A nanobody against a bacterial DUF5666 domain-containing protein

The surface that this nanobody covered on its target, a bacterial DUF5666 domain-containing protein, was made mostly of beta strands, with exposed valines and a leucine lying among arginines and aspartates. All structures and changes in binding described here were computed, and none was measured.

The target sequence was: MPICDRKRLWRACAFLTVALALASSVSATTYLPVTFRELVNQAEVIFVGDVVDVRPYTLRTRTGTLVKTRVTFRVDDAVYGTSSLVEVFDFLGGEAEGYGLAVEGMPKFAVGDREVVFAHRKASINPIVGFTQGVLRVRRDSGGVDRVFTLEGISLLRPESIGSPTSGLRMAPESSMTLSDFRSRIVMALAEARKR

The starting nanobody was: QWQLVESGGGLVQAGGSLRLSCTASGRTFSGDYMGWYRQTAGNEREWVAFITSLGRTFYADSVKGRFTISRDNAKNTVYLQMNSLKPEDTAVYYCARFRIDIFSPTPNIYWGQGTPVTVSS

Predicted starting complex, target first:
Amino acid sequence: MPICDRKRLWRACAFLTVALALASSVSATTYLPVTFRELVNQAEVIFVGDVVDVRPYTLRTRTGTLVKTRVTFRVDDAVYGTSSLVEVFDFLGGEAEGYGLAVEGMPKFAVGDREVVFAHRKASINPIVGFTQGVLRVRRDSGGVDRVFTLEGISLLRPESIGSPTSGLRMAPESSMTLSDFRSRIVMALAEARKR
Amino acid sequence: QWQLVESGGGLVQAGGSLRLSCTASGRTFSGDYMGWYRQTAGNEREWVAFITSLGRTFYADSVKGRFTISRDNAKNTVYLQMNSLKPEDTAVYYCARFRIDIFSPTPNIYWGQGTPVTVSS
Repeated sequence: MPICDRKRLWRACAFLTVALALASSVSATTYLPVTFRELVNQAEVIFVGDVVDVRPYTLRTRTGTLVKTRVTFRVDDAVYGTSSLVEVFDFLGGEAEGYGLAVEGMPKFAVGDREVVFAHRKASINPIVGFTQGVLRVRRDSGGVDRVFTLEGISLLRPESIGSPTSGLRMAPESSMTLSDFRSRIVMALAEARKR
Repeated sequence: QWQLVESGGGLVQAGGSLRLSCTASGRTFSGDYMGWYRQTAGNEREWVAFITSLGRTFYADSVKGRFTISRDNAKNTVYLQMNSLKPEDTAVYYCARFRIDIFSPTPNIYWGQGTPVTVSS
């Protein structure tokens, strides 16, 4: 056997194994940024609501047991696509009855959260437009004014900052858009989308 | 047939109390969410209180500390205890039932016929 055949073969196999491991370690859960206009245009339902229930459950299928999480909102302000006083969405993943399913990129909800929601009507995996980008947290500032943040807690200075990497700066809550102003921008964007 | 019947409304002096009841006929509502809403003439219905199937309660800011929602699943009845009533609480009060099926994410909403409450100064 030639002088480089075994060592080169092992180095080539190790390199191929490392390359394959690196390829398999690349996350497939990266999602594309969405613009504010895309959120408005893709959403079938837009509302402001409070999370009143977060209930993981199991579902038996032919291929095994799935875990889903049902999130129930009391609708405070039905902006578009709904006249309902309660909205219910199911998300893939969660923990229930000893089963667990973690799905990267799913929004997390807690009872008592207040949010602006951009959603699809029919979805069994993730009903939120743009994965987590279509859910914005509402928090009251020290002056009693409702302000808008990303789920990650980043101040929303303007709607165009949604999905932008440069929107990652954290600011005092009083610098975020008011909920009232954000709502007005949604209504304006809806009117533009419907003009054709 | 699904019916919700509200009772307990009436005329009361400011600072007084009333207890509203909402009873469902037919099937049990033990798995349903329940709420109270109110409406004055010329206005949209306003949310007052909400109770989940497991008994967690939520209140509008205008009634927190004065109103209490509760449920008795054995009697298919939800209650609204209204204390320290003010003239601005004058409205027709409606019971709402939200049936949420684990296999159907769109809730069905059932309304009662309403019970009037008048709070005089």

Numbering runs sequentially along each chain and follows no antibody scheme. At the start, the binder's Tyr33 in CDR1 hydrogen-bonded to target Asp53. CDR2 lay over target Val52 and Val111, and CDR3 over Leu85, Val86 and Val88. From the binder's framework, Tyr37 and Trp111 met target Leu85, Trp47 rested on target Arg74, and Asp61 formed a salt bridge with target Arg140. Each step swapped binder residues in the baseline, the best design up to that point.

The first step put leucine in place of Phe50 in CDR2 and tryptophan in place of Ser104 in CDR3. The predicted effect was much weaker binding, and the baseline stayed. Phe50 had lain against target Val52, Arg74 and Val86, whereas Ser104 had no steady partner. The variant could not be placed reliably on the target. Loss of the broad aromatic ring was a plausible cause, although the bulky tryptophan may also have interfered.

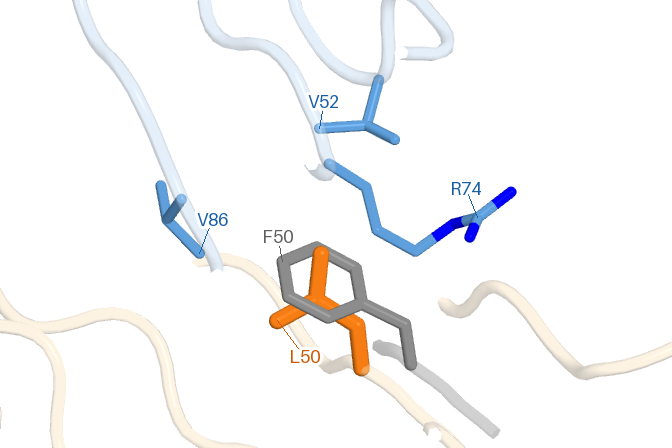
Leucine in place of Phe50, with the old side chain in gray, the new one in orange, and target Val52, Arg74 and Val86 in blue. The close-ups each come from a single predicted structure, whose polar contacts are dashed; the text counts only contacts that most of the models share.

Given leucine in place of Phe98 and methionine in place of Pro107, both in CDR3, the binder was expected to bind far less strongly. Phe98 had covered target Leu85 and Val86, and Pro107 had also met Val86. No dependable model of the complex emerged, and the pair was dropped. Both replacements were nonpolar, which suggested that shape or loop stiffness mattered too.

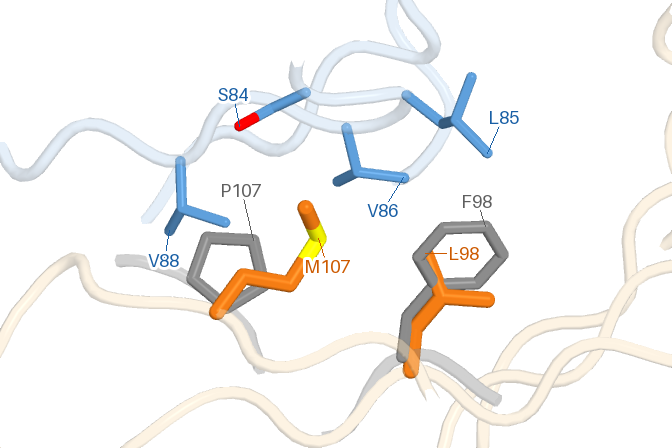
Methionine in place of Pro107 and leucine in place of Phe98, near target Leu85, Val86 and Val88.

With leucine in place of Ile100 and phenylalanine in place of Ile102 in CDR3, predicted binding was about the same. Ile100 had rested on target Val88, but leucine only grazed that residue and Thr72. Phe102 kept the backbone hydrogen bond to target Arg70 and added packing against Arg70 and Tyr57. Gain and loss may have cancelled, and neither swap was kept.

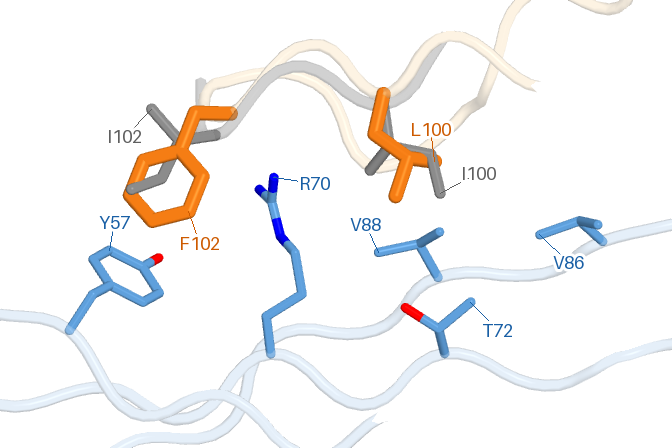
Phenylalanine in place of Ile102 and leucine in place of Ile100, with target Tyr57, Arg70, Thr72 and Val88.

Next came tyrosine in place of Phe103 and arginine in place of Ser104, again in CDR3. The computed effect was stronger binding, and both entered the baseline. Neither position touched the target steadily before or after, so the contacts did not explain the gain or show which swap supplied it.

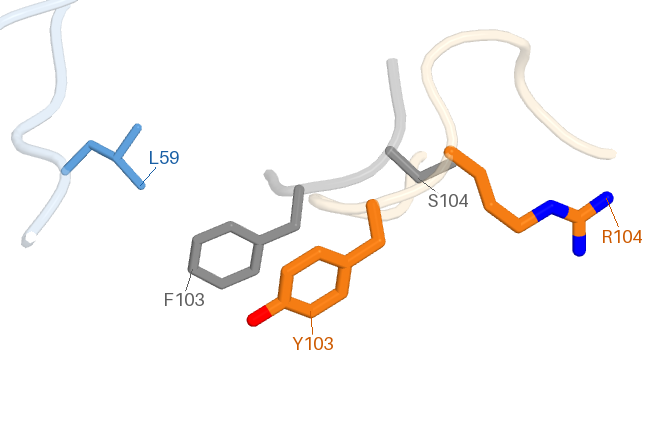
Tyrosine in place of Phe103 and arginine in place of Ser104, with target Leu59.

Edited to carry arginine in place of Tyr33 in CDR1 and asparagine in place of Arg56 in CDR2, the binder was predicted to bind much less strongly. Tyr33 had pressed against target Asp53 and Thr72 and hydrogen-bonded to both, while Arg56 had leaned on target Val111. The variant had no trustworthy bound position and was set aside. Offering a positive charge near an aspartate was apparently not enough, though either swap could have caused the loss.

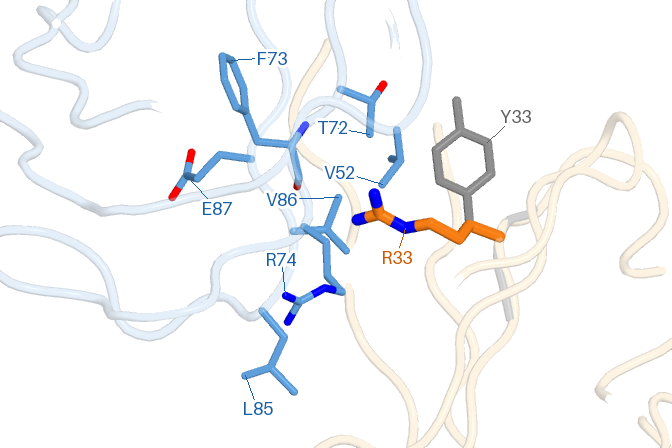
Arginine in place of Tyr33, overlaid on the earlier design's pose, with target Val52, Thr72, Arg74 and Val86.

With isoleucine in place of Phe50 and methionine in place of Thr52 in CDR2, modelled binding was far worse, and the baseline held. Both original residues had touched target Val52, and Phe50 had also reached Arg74 and Val86. The new binding geometry was uncertain. This repeated loss suggested that a branched aliphatic chain could not stand in for the ring, although Phe50 had not been changed alone.

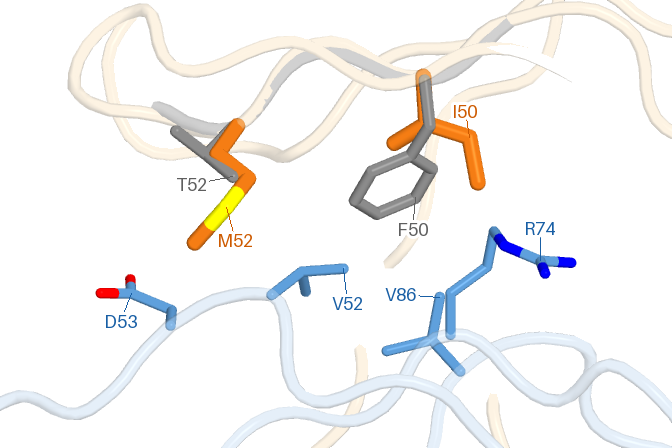
Isoleucine in place of Phe50 and methionine in place of Thr52, overlaid on the earlier design's pose, with target Val52, Asp53, Arg74 and Val86.

The following step put asparagine in place of Thr52 and valine in place of Pro107. The predicted result was much stronger binding, and this became the baseline. Where threonine had simply rested against target Val52, asparagine hydrogen-bonded to its backbone. Val107 kept proline's contact with target Val86 and extended it to Val88. An amide suits an exposed strand backbone, and valine suits a nonpolar patch, so either could have contributed.

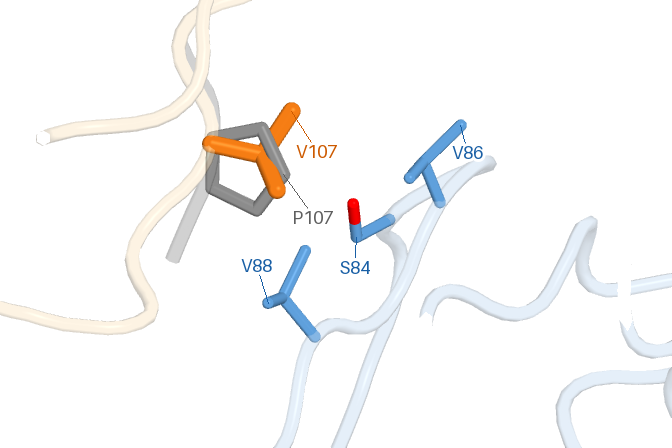
Valine in place of Pro107, with target Ser84, Val86 and Val88.

Given tyrosine in place of Asn52 and serine in place of Val107, the binder was expected to hold the target far less strongly. The swaps removed the amide that had bonded to the backbone of target Val52 and the nonpolar chain that had covered Val86 and Val88. No convincing complex was found, and the variant was discarded. Crowding by tyrosine and poor coverage by serine were both possible reasons.

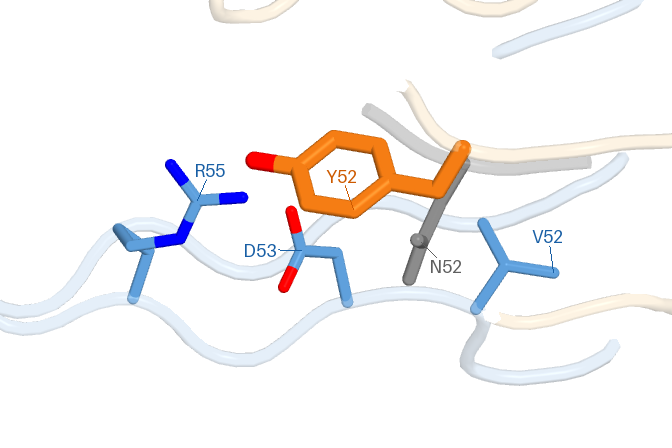
Tyrosine in place of Asn52, overlaid on the earlier design's pose, with target Val52, Asp53 and Arg55.

With glycine in place of Ser53 in CDR2 and glutamine in place of Tyr103 in CDR3, computed binding was worse, and neither was retained. Ser53 had hydrogen-bonded to target Arg55, and glycine made no lasting contact. Position 103 had no steady partner either way. The missing hydroxyl was thus the more visible explanation, though the step did not isolate it.

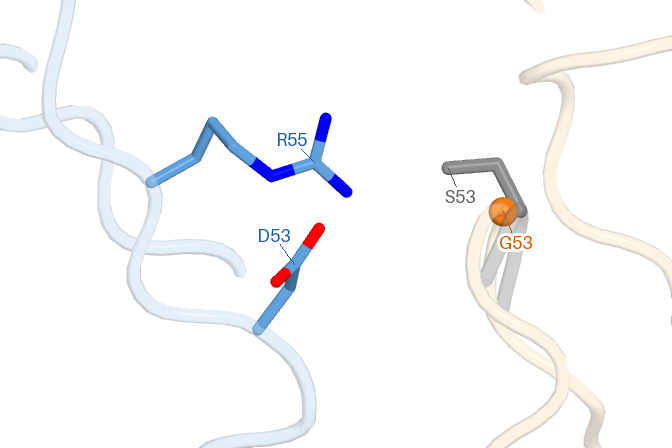
Glycine in place of Ser53, with target Asp53 and Arg55.

Tyrosine was then put in place of Phe58 in CDR2, on its own. The predicted effect was much weaker binding, so phenylalanine stayed. Both rings lay against target Val52 and Val111, and the contacts left the large loss unexplained. One inference was that the added hydroxyl fitted poorly in a close, nonpolar site, where it would shed water without gaining a partner.

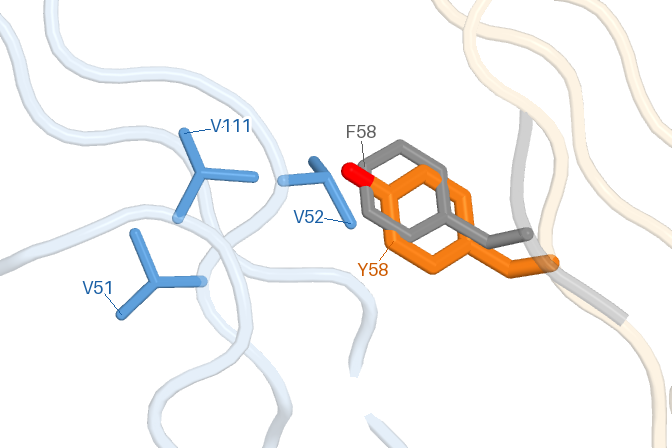
Tyrosine in place of Phe58, with target Val51, Val52 and Val111.

Carrying tyrosine in place of Val107, the binder was expected to bind about as strongly as the baseline. Tyrosine kept contact with target Val86, traded Val88 for Ser84, and hydrogen-bonded to the backbone of Leu85 and Val86. Meanwhile, the binder's Phe50 lost touch with target Val86. The new polar bonds seemed to offset the lost packing, and valine was retained.

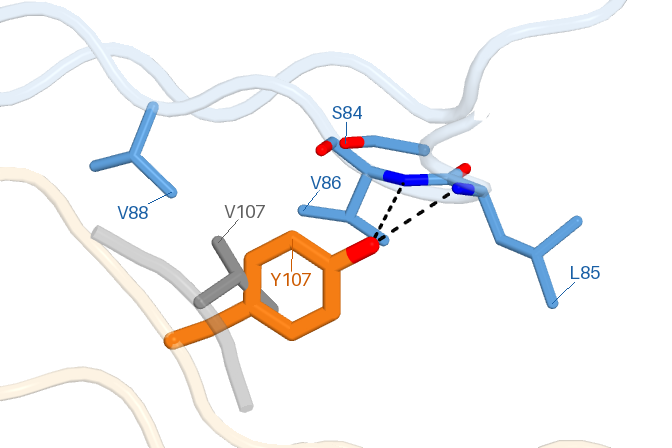
Tyrosine in place of Val107, with target Ser84, Leu85, Val86 and Val88.

With isoleucine in place of Val107 and alanine in place of Ile109 in CDR3, modelled binding was worse, and the baseline stood. Ile107 met target Val86 and Val88 just as valine had. Ile109 had rested against target Leu85, a contact that the short alanine did not maintain. That gap was the likelier cause, although extra bulk at 107 could not be excluded.

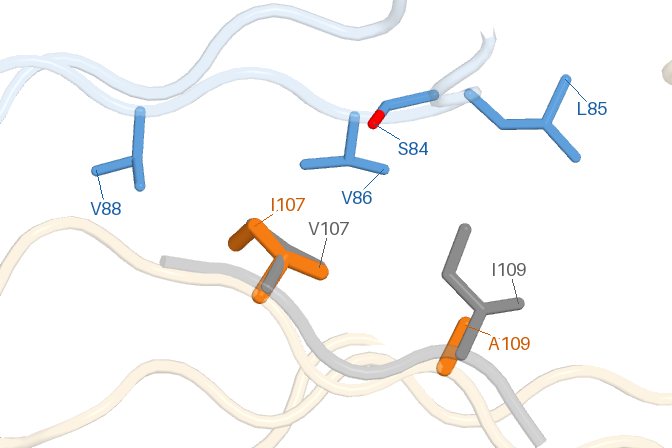
Isoleucine in place of Val107 and alanine in place of Ile109, with target Leu85, Val86 and Val88.

Another step put serine in place of Tyr33 and proline in place of Ile102. Predicted binding became neither clearly stronger nor weaker, and the pair was not adopted. Serine gave up tyrosine's packing and hydrogen bonds with target Asp53 and Thr72, and the binder's Phe50 lost target Val86. Proline, like isoleucine, only brushed target Arg70. The contacts did not explain why these losses cost so little.

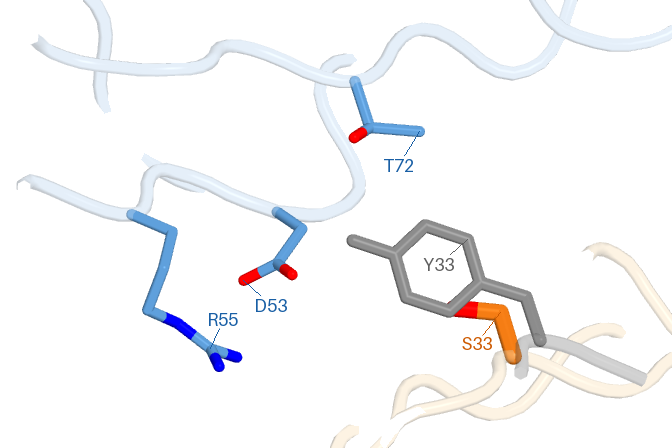
Serine in place of Tyr33, with target Asp53, Arg55 and Thr72.

Given leucine in place of Phe58 in CDR2 and valine in place of Pro105 in CDR3, the binder was predicted to bind far less strongly, and both swaps were dropped. Leu58 kept target Val52 but exchanged Val111 for Asp50. Val105 kept target Val88 but lost Asp90, while the binder's Asn52 gained contact with target Asp53. Together with the tyrosine result, this suggested a specific preference for phenylalanine at 58, though removing proline may also have loosened CDR3.

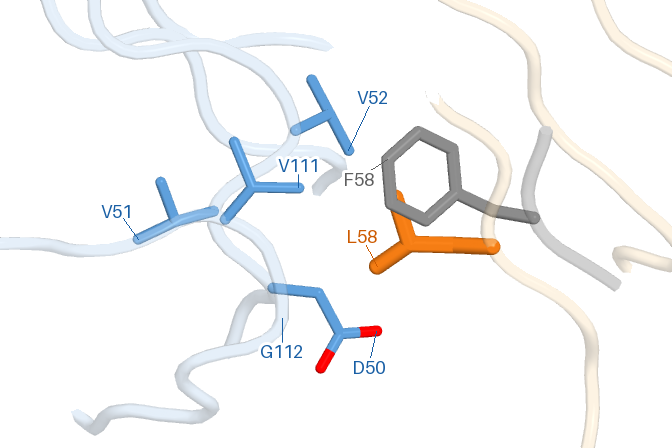
Leucine in place of Phe58, with target Asp50, Val52 and Val111.

With glutamine in place of Ile109 as the only swap, computed binding was worse, and isoleucine stayed. Nonpolar contact with target Leu85 gave way to a hydrogen bond with its backbone. The bond from this neutral amide apparently did not repay the lost packing.

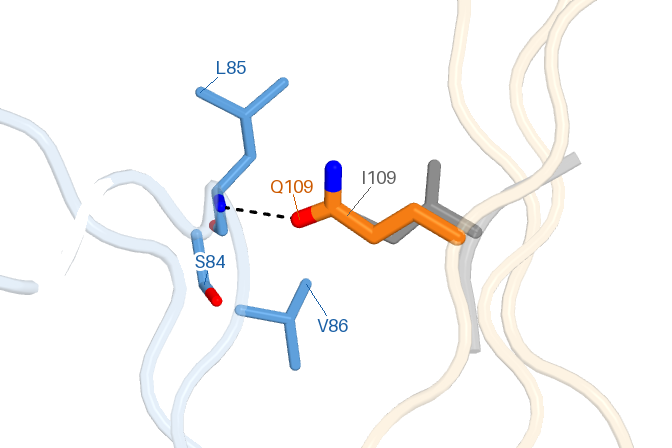
Glutamine in place of Ile109, with target Ser84, Leu85 and Val86.

Glutamate was then put in place of Ile109. The predicted effect was stronger binding, and the swap joined the baseline. Glutamate also exchanged packing against target Leu85 for a hydrogen bond to its backbone. Elsewhere, the binder's Tyr33 gained contact with target Val52, and its Ile100 with target Thr72. Since glutamine had bonded to the same backbone, having such a bond could not by itself explain the gain. A carboxylate may have been the better acceptor, or its charge may have helped the binder settle on this arginine-bearing face.

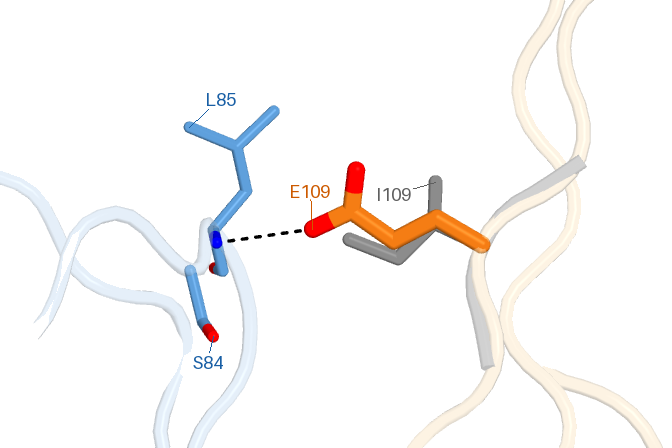
Glutamate in place of Ile109, with target Ser84 and Leu85.

Edited only by proline in place of Ile102, the binder was expected to bind about as strongly, and the baseline was unchanged. Either residue merely skimmed target Arg70. The binder's Ile100 lost target Thr72 and its Pro105 lost target Asp90, which suggested that those contacts carried little weight.

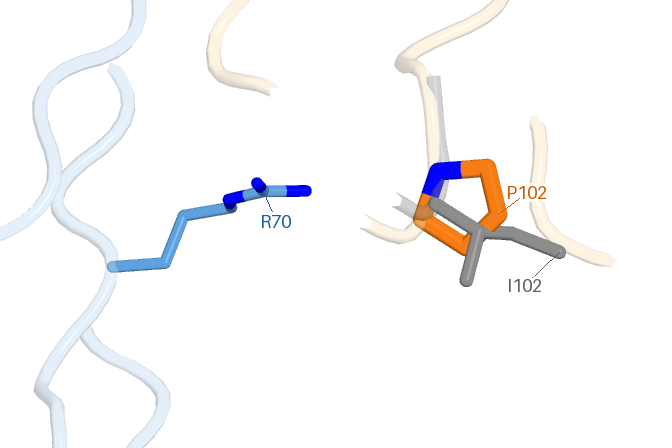
Proline in place of Ile102, with target Arg70.

With threonine in place of Asn52 and valine in place of Ile102, modelled binding was about the same, and neither swap was kept. Threonine rested on target Val52 without the backbone hydrogen bond, and valine made only glancing contact with target Arg70. The binder's Tyr33 lost its contact with target Val52 and its hydrogen bond to Thr72, which also parted from the binder's Ile100. Tolerance of threonine hinted that Val107 had supplied much of the earlier joint gain, although no single swap tested this.

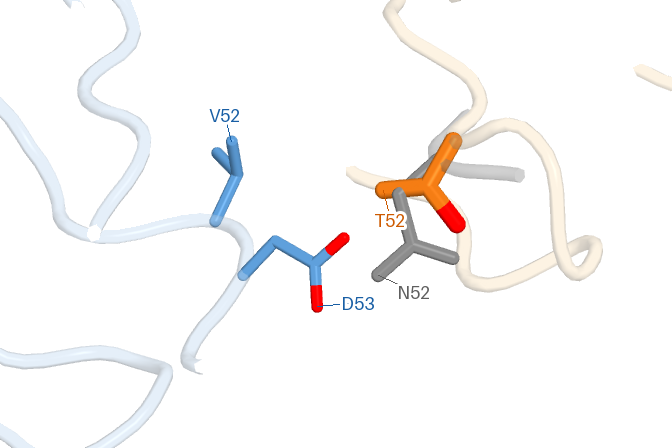
Threonine in place of Asn52, with target Val52 and Asp53.

The best design overall was the baseline that carried Asn52, Tyr103, Arg104, Val107 and Glu109. It was predicted to bind far better than the starting nanobody, and its interface was modelled with confidence.

Its sequence was: QWQLVESGGGLVQAGGSLRLSCTASGRTFSGDYMGWYRQTAGNEREWVAFINSLGRTFYADSVKGRFTISRDNAKNTVYLQMNSLKPEDTAVYYCARFRIDIYRPTVNEYWGQGTPVTVSS

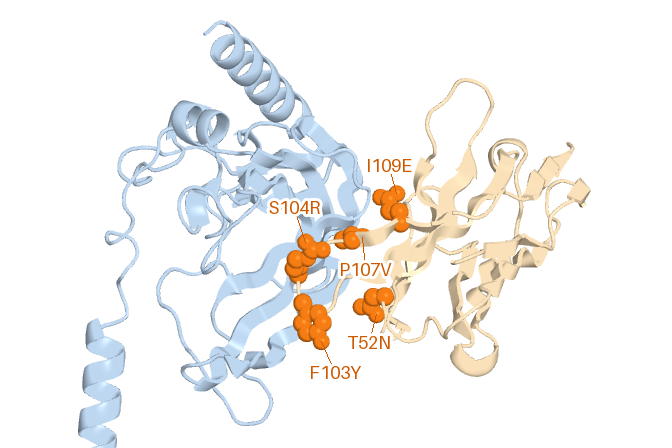
The whole final complex, with the target in pale blue, the binder in pale orange, and side chains that differ from the start as orange spheres.

The predictions favored a binder that covered this target's exposed nonpolar residues with closely fitting side chains. The clearest case was phenylalanine at binder position 58, over target Val52 and Val111. Paired swaps also supported keeping the binder's Phe50 over target Val52, Arg74 and Val86, its Phe98 over target Leu85 and Val86, and perhaps its Pro105. At 107, valine suited target Val86 and Val88, and tyrosine did about as well. The framework contacts with target Leu85, Arg74 and Arg140 were present in the final design but were never tested.

Around that core, the predictions favored glutamate at binder position 109, facing the backbone of target Leu85, and probably serine at 53, facing target Arg55. Asparagine or threonine served at 52, and Tyr103 with Arg104 helped as a pair without steady contact. Position 102 accepted varied side chains, and 33 tolerated serine. The predictions argued against tyrosine at 58 and glutamine at 109 and, less certainly, against aliphatic replacements for the interface phenylalanines, arginine at 33, bulky residues at 52, serine at 107 and alanine at 109.